The target was the TRAM domain of the 23S rRNA (uracil(1939)-C(5))-methyltransferase RlmD from Francisella tularensis subsp. novicida.

Target sequence: MGRSRHHNKLKEGIFEAEITALSHDGRGIAKVDGKTTFIPFTLPGEVVKFEYTFTKAKFDEAKVVE

Starting antibody Fv, numbered sequentially along each chain: VH: EVQLVQSGAEVKKPGSSVKVSCKASGGTFSHISASWVRQAPGQGLEWMGGIISLVDDANYAQKFQGRVTITADESTSTAYMELSSLRSEDTAVYYCARLDVGPTPRYSWGQGTLVTVSS VL: NFMLTQPHSVSESPGKTVTISCTRSSGGIEEMDVYWYQQRPGSAPTTVIYRNSNRQSGVPDRFSGSIDSSSNSASLTISGLKTEDEADYYCQSSDFSKSHLVFGGGTKLTVL

Modelled complex:
């Protein structure tokens, strides 16, 4: 099974979530409205504000704001 | 203290496959976020791939795409790496490295597993 | 993926200071954290620096890590060199767009 390459429309605005885990490549992982989001430069236990940078079928990517 | 223990050394013939395991013990684990890194004799560290068991996602270096499969068993806190179609240049020490096993965001490394591919 | 380039080898006398560079070929060094590993002969790697500049527990404070956006590089600095510091040192970062780790080629430190 290959990874989906199509892009969903990015959610705009600032969102907030708690980081609960780290990925194998060191990004923080949060569950946002039931969907996994990878957020670099975060640590488990932090509540962060973020913007989406990329959306995929299985999971999303984001960056910390402030 | 958490330890990562890998399966023992293996001698394999060209064309066969090898499956190396990496078990975390000495702590409580709910997820597996692991990478597999190999080192051929006299060479540097070469990333093969990694897995995030929380989202059932595995990623592979292009060089190994199609020959490597990385899996995880959360119930035993064990990651696995299987490399198929072995050749002599696959002779290396295979390491697991995990970010999910300690209180700090640092990699913990297994002891390494020597895989020798020879006729 | 981008590449991380390290000098092949460095050497210095006991008590002196060395800096091992780690230069990123494309994209910015600041895009993901940098880790440093020490590997003594015959041993598995161990973490020295995590997330750019944090020392792993048990690592002497004479080891330090930094990044520099202007040169697009990370550095491991070891002051007060001891013979026990003789090892291979690797930097590592990530290409988060592909969820890949990227390792530098490694640097052999000789303490003369």

Every structure and binding outcome here was computed, so each is a prediction rather than a measurement.

## Design 1: Two tyrosines and an isoleucine

The predicted effect of heavy I52Y/N59Y with light R51I was roughly neutral, so the starting design remained the incumbent. Heavy Tyr52 kept target Ser23 and Phe38 but exchanged His24 for Ile29, while heavy Tyr59 settled against target His24. Light Ile51 still touched target Leu43 but lost arginine's hydrogen bond to the Thr42 backbone. Gains and losses may have cancelled.

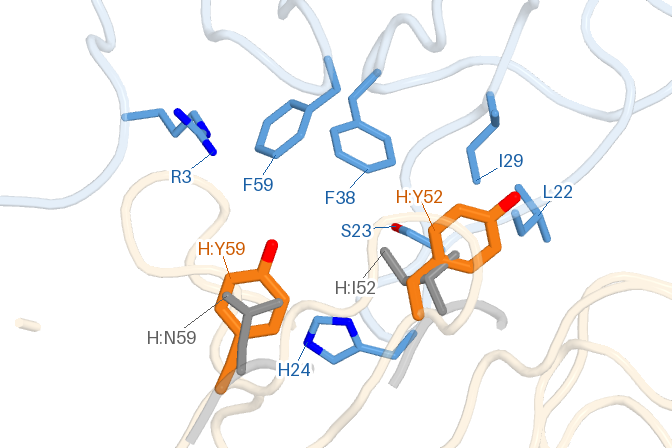
Heavy I52Y/N59Y near target Ser23, His24 and Phe38, with old side chains gray, new ones orange and target residues blue. Only one of the repeated predictions is pictured each time, with dashes for its possible hydrogen bonds; some don't hold up in repeat predictions, and the text doesn't count them.

## Design 2: Light positions 33 and 96

Next came light D33V/F96Q, and the prediction was reduced binding. Light Asp33 had rested against target Phe41, and light Phe96 against target Arg27. The mutant could not be placed reliably, leaving no new contacts to explain the loss.

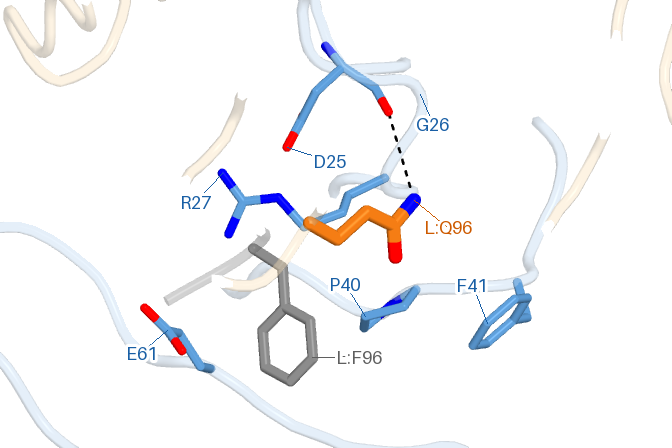
Light F96Q beside target Asp25, Arg27 and Pro40.

## Design 3: A lysine in heavy CDR2

The variant with heavy V55K and light E30I probably had poorer predicted binding. Heavy Val55 had touched target Thr36 and made a backbone hydrogen bond to target Lys58. Lysine gave up both and lay against target Phe59, although heavy Asp57 gained a salt bridge to target Lys58. Light position 30 only grazed target Phe41 either way, making the lysine the likelier cause.

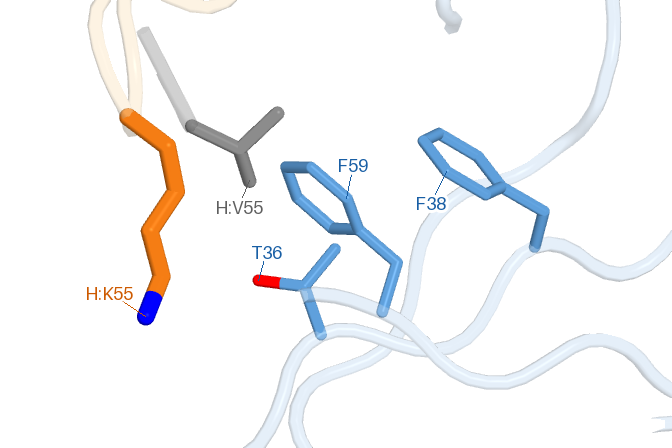
Heavy V55K with target Thr36, Phe38 and Phe59.

## Design 4: Heavy 51 and light 94

After heavy I51H and light S94K, the interface was predicted to be far less stable, and no dependable binding mode emerged. Heavy Ile51 had scarcely reached target His24, whereas light Ser94 had hydrogen-bonded to the target's Asp25 backbone. A long lysine may not fit where serine did, though neither mutation was tested alone.

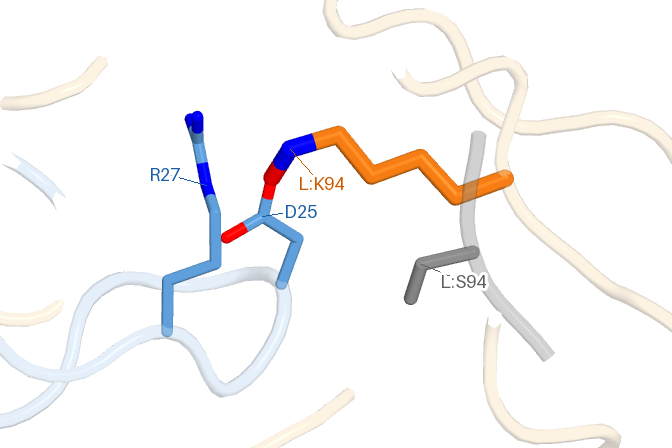
Light S94K near target Asp25 and Arg27.

## Design 5: Heavy 33 and light 96

With heavy S33H and light F96E, affinity was expected to fall sharply. Heavy Ser33 had nestled against target Ser23 and His24 and hydrogen-bonded to the Leu22 backbone. Histidine might crowd that spot, and glutamate removed the ring lying against target Arg27, but the new pose was too uncertain to confirm either explanation.

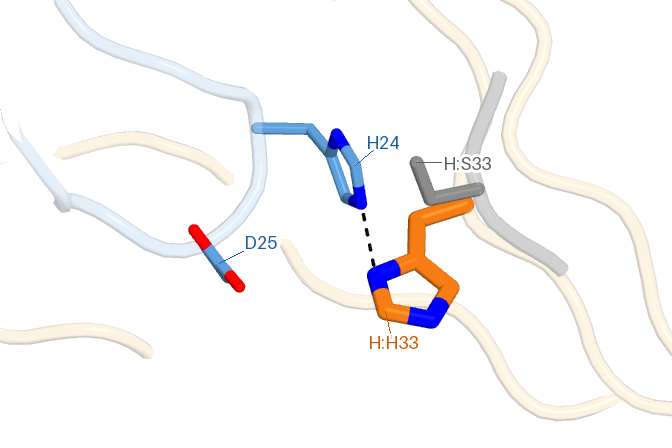
Heavy S33H near target His24 and Asp25, with the old binder overlaid on the new pose.

## Design 6: An alanine and two tyrosines

The computed effect of heavy S33A/L99Y with light F96Y was favorable, and this became the incumbent. Heavy Leu99 had only skimmed the surface, whereas tyrosine reached target Leu22 and Gly26. Light Tyr96 kept target Arg27 and added Asp25 and Pro40. Heavy Ala33 retained target Ser23 but lost the hydrogen bond to the Leu22 backbone, which heavy His31 picked up. Broader aromatic packing plausibly helped, though the credit belonged to the trio.

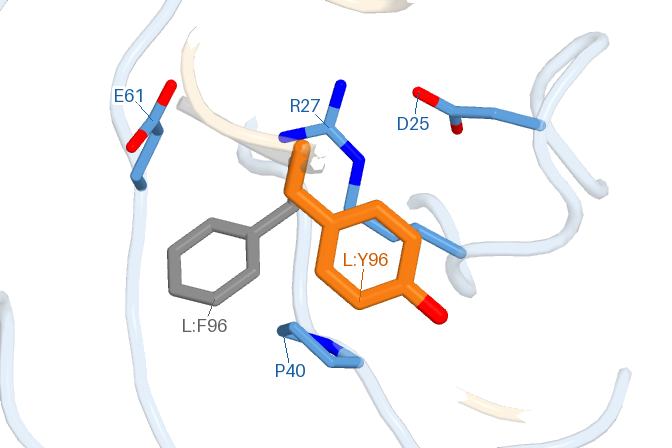
Light F96Y among target Asp25, Arg27 and Pro40.

## Design 7: Heavy 55 and light 33

For heavy V55I with light D33A, the prediction was enhanced binding, and both were carried forward. In the incumbent, heavy Val55 touched target Thr36 and Phe59, and the slightly larger isoleucine also reached Phe38. Light Ala33 stayed against target Phe41, without aspartate's charge. Both mutations seemed suited to aromatic neighbors, perhaps outweighing the hydrogen bonds lost by heavy His31 and Asp56.

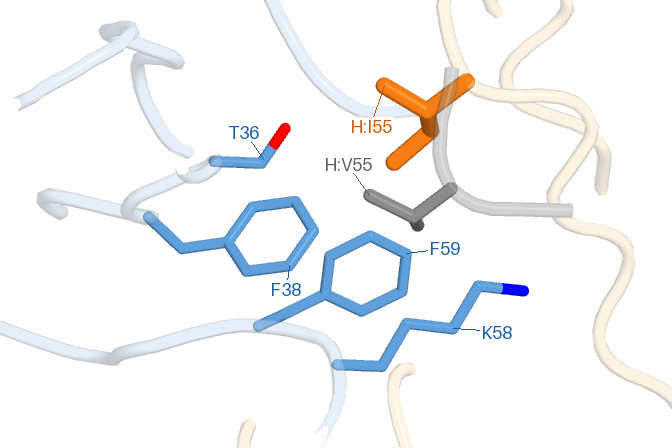
Heavy V55I beside target Thr36, Phe38 and Phe59.

## Design 8: Three light-chain mutations

The light N52I/S97W/S99D variant showed poorer modelled binding. Light Ile52 and Trp97 gained packing against target Phe41 and Phe54, respectively. Light Asp99 replaced serine's hydrogen bond to target Arg27 with a salt bridge, but sat close to the target's acidic Asp25 and Glu61. Repulsion may have outweighed the gains, and light Ala33 and Tyr96 also lost packing.

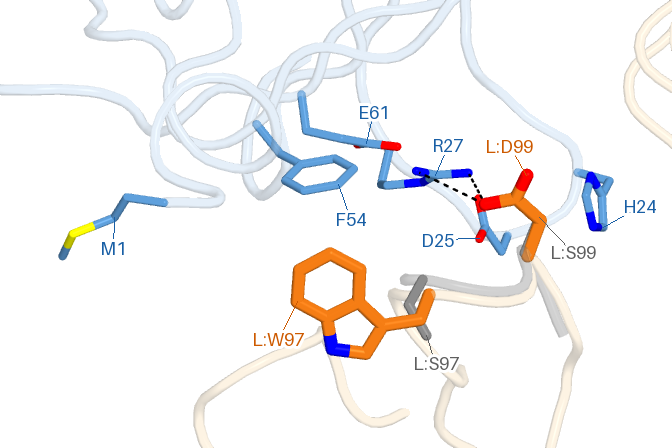
Light S97W/S99D with target Asp25, Arg27, Phe54 and Glu61.

## Design 9: Along heavy CDR2

The modelled interface after heavy I51H/D57L/N59E was less stable. Heavy His51 remained peripheral, heavy Leu57 kept target Phe59, and heavy Glu59 kept target His24. Light Tyr96 lost packing against target Arg27 and Glu61, but contacts at the mutated sites did not explain the decline.

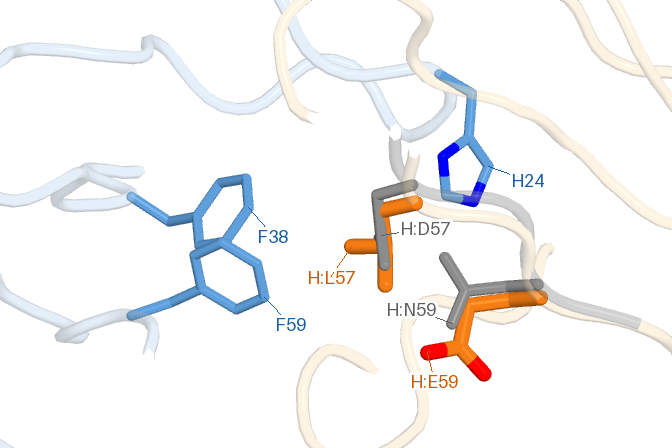
Heavy D57L/N59E near target His24, Phe38 and Phe59.

## Design 10: Heavy 52 and light 32

With heavy I52T and light M32E, affinity was expected to rise, and the pair joined the incumbent. Heavy Thr52 kept target Ser23 and traded packing against Phe38 for hydrogen bonds to the backbone and side chain of target His24. Light Glu32 let go of methionine's contacts with target Arg27 and Pro40. Meanwhile, light Arg51 shifted its hydrogen bonding from the target backbone at Phe41 to Gly26 and Thr42. Threonine's hydroxyl offered an appealing explanation, although it was not tested separately.

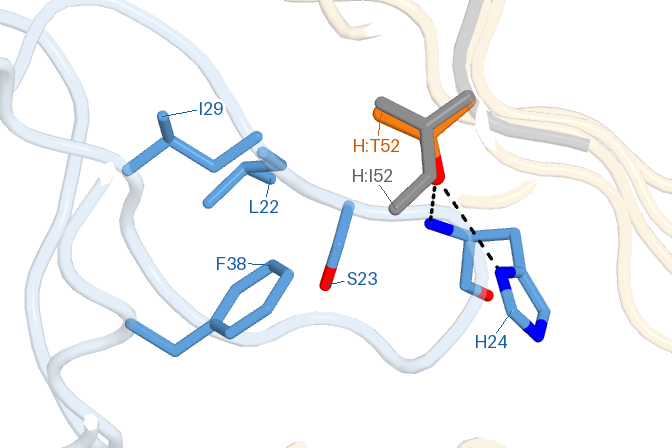
Heavy I52T beside target Ser23, His24 and Phe38.

## Design 11: Aspartate at both positions 52

The predicted effect of heavy T52D with light N52D was slightly unfavorable. Heavy Asp52 preserved the hydrogen bonds to target His24, and light position 52 still only brushed target Phe41. Partly burying a charge may have carried a cost, as may the lost bond between light Arg51 and target Gly26.

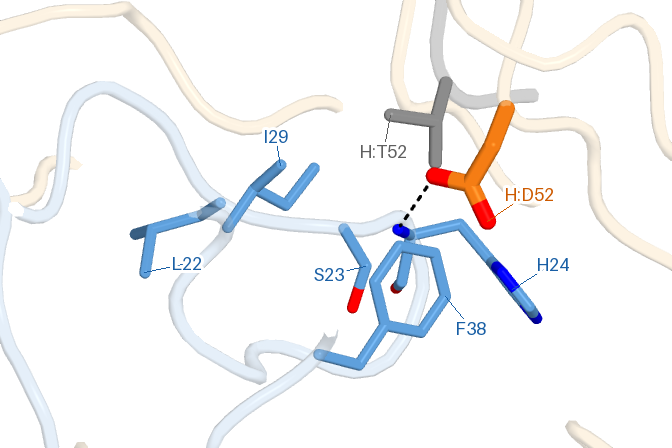
Heavy T52D beside target Ser23 and His24.

## Design 12: Heavy 59 and light 96

For heavy N59H with light Y96Q, the prediction was little change in binding, so the incumbent stayed. Heavy His59 touched target His24 as asparagine had. Light Gln96 still lay against target Arg27, but lost a backbone hydrogen bond to it and the packing against Asp25 and Pro40. Tyrosine's extra contacts therefore seemed dispensable in this background.

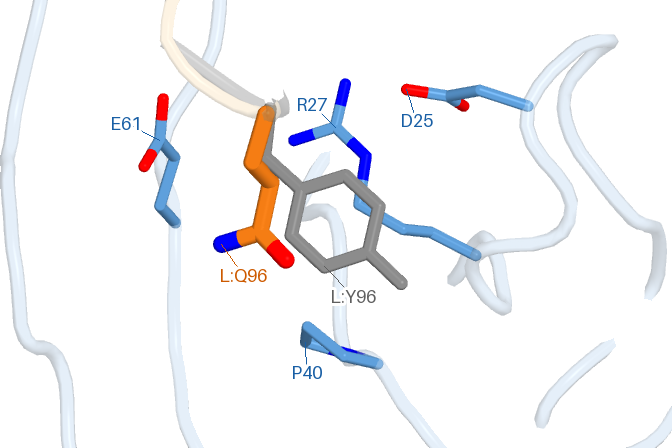
Light Y96Q among target Asp25, Arg27 and Pro40.

## Design 13: Heavy 105 and light 33

The variant with heavy P105I and light A33D showed weaker predicted binding. Heavy Ile105 kept target Leu43 and added Leu22, but heavy Ile55 and Asp57 lost target Phe59. Removing proline may have altered the loop, or returning a charge beside target Phe41 may have hurt.

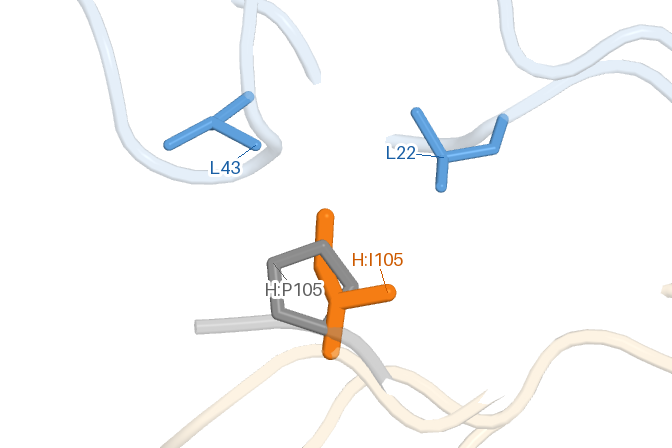
Heavy P105I with target Leu22 and Leu43.

## Design 14: Across the heavy loops

After heavy A34S/D56W/Y99T, the computed interface was less stable. Heavy Ser34 stayed marginal, and heavy Trp56 gained packing against target Lys58. Heavy Thr99 kept target Leu22 and hydrogen-bonded to the Ser23 backbone, but lost Gly26. Losing tyrosine's bulk may have mattered, though heavy Asp57, heavy Asn59 and light Arg51 also lost contacts.

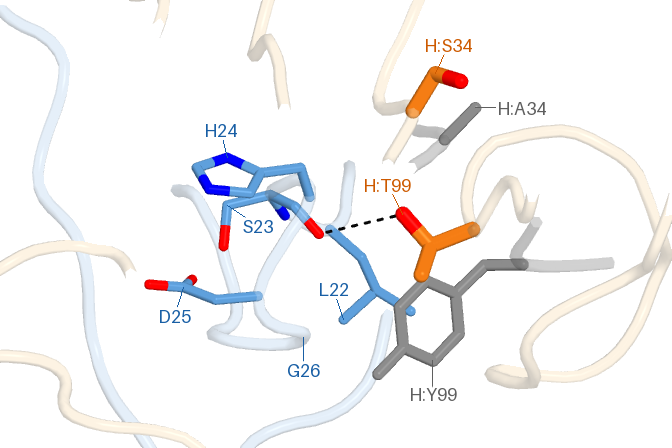
Heavy A34S/Y99T near target Leu22, Ser23, His24 and Gly26.

## What the target favored

Design 10 was the best overall, with a confidently modelled interface and far better predicted binding than the start. It carried heavy S33A/I52T/V55I/L99Y and light M32E/D33A/F96Y.

Final sequence: VH: EVQLVQSGAEVKKPGSSVKVSCKASGGTFSHIAASWVRQAPGQGLEWMGGITSLIDDANYAQKFQGRVTITADESTSTAYMELSSLRSEDTAVYYCARYDVGPTPRYSWGQGTLVTVSS VL: NFMLTQPHSVSESPGKTVTISCTRSSGGIEEEAVYWYQQRPGSAPTTVIYRNSNRQSGVPDRFSGSIDSSSNSASLTISGLKTEDEADYYCQSSDYSKSHLVFGGGTKLTVL

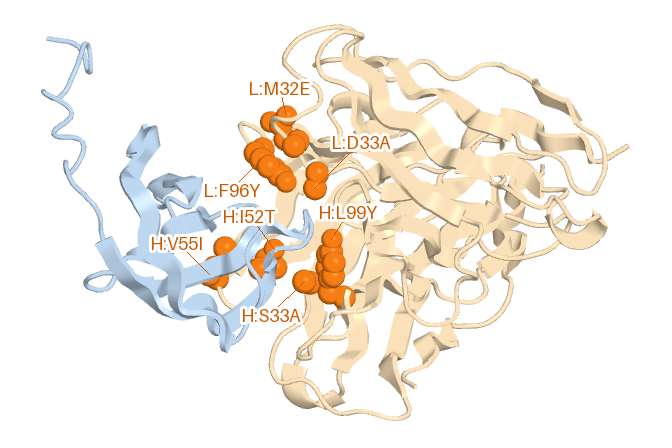
The final complex, with the target pale blue, the binder pale orange and side chains changed from the start as orange spheres.

Because mutations came in groups, preferences at single positions remain inferences. Around target Leu22 to Gly26, the predictions favored a small residue at heavy 33, a compact, neutral hydrogen-bonding partner at heavy 52 and tyrosine at heavy 99. Against the target's phenylalanines, they favored nonpolar side chains: isoleucine at heavy 55 and alanine at light 33.

Target Arg27 was held by light Ser99 and light position 96, where tyrosine or glutamine served in the final background. Light Arg51 bonded to the target backbone and joined heavy Pro105 against target Leu43.

The predictions argued against designs with bulk at heavy 33 or light 94, charge at heavy 55 or light 33, or an acid at light 99 near target Asp25 and Glu61. Added contacts alone did not guarantee better predicted binding.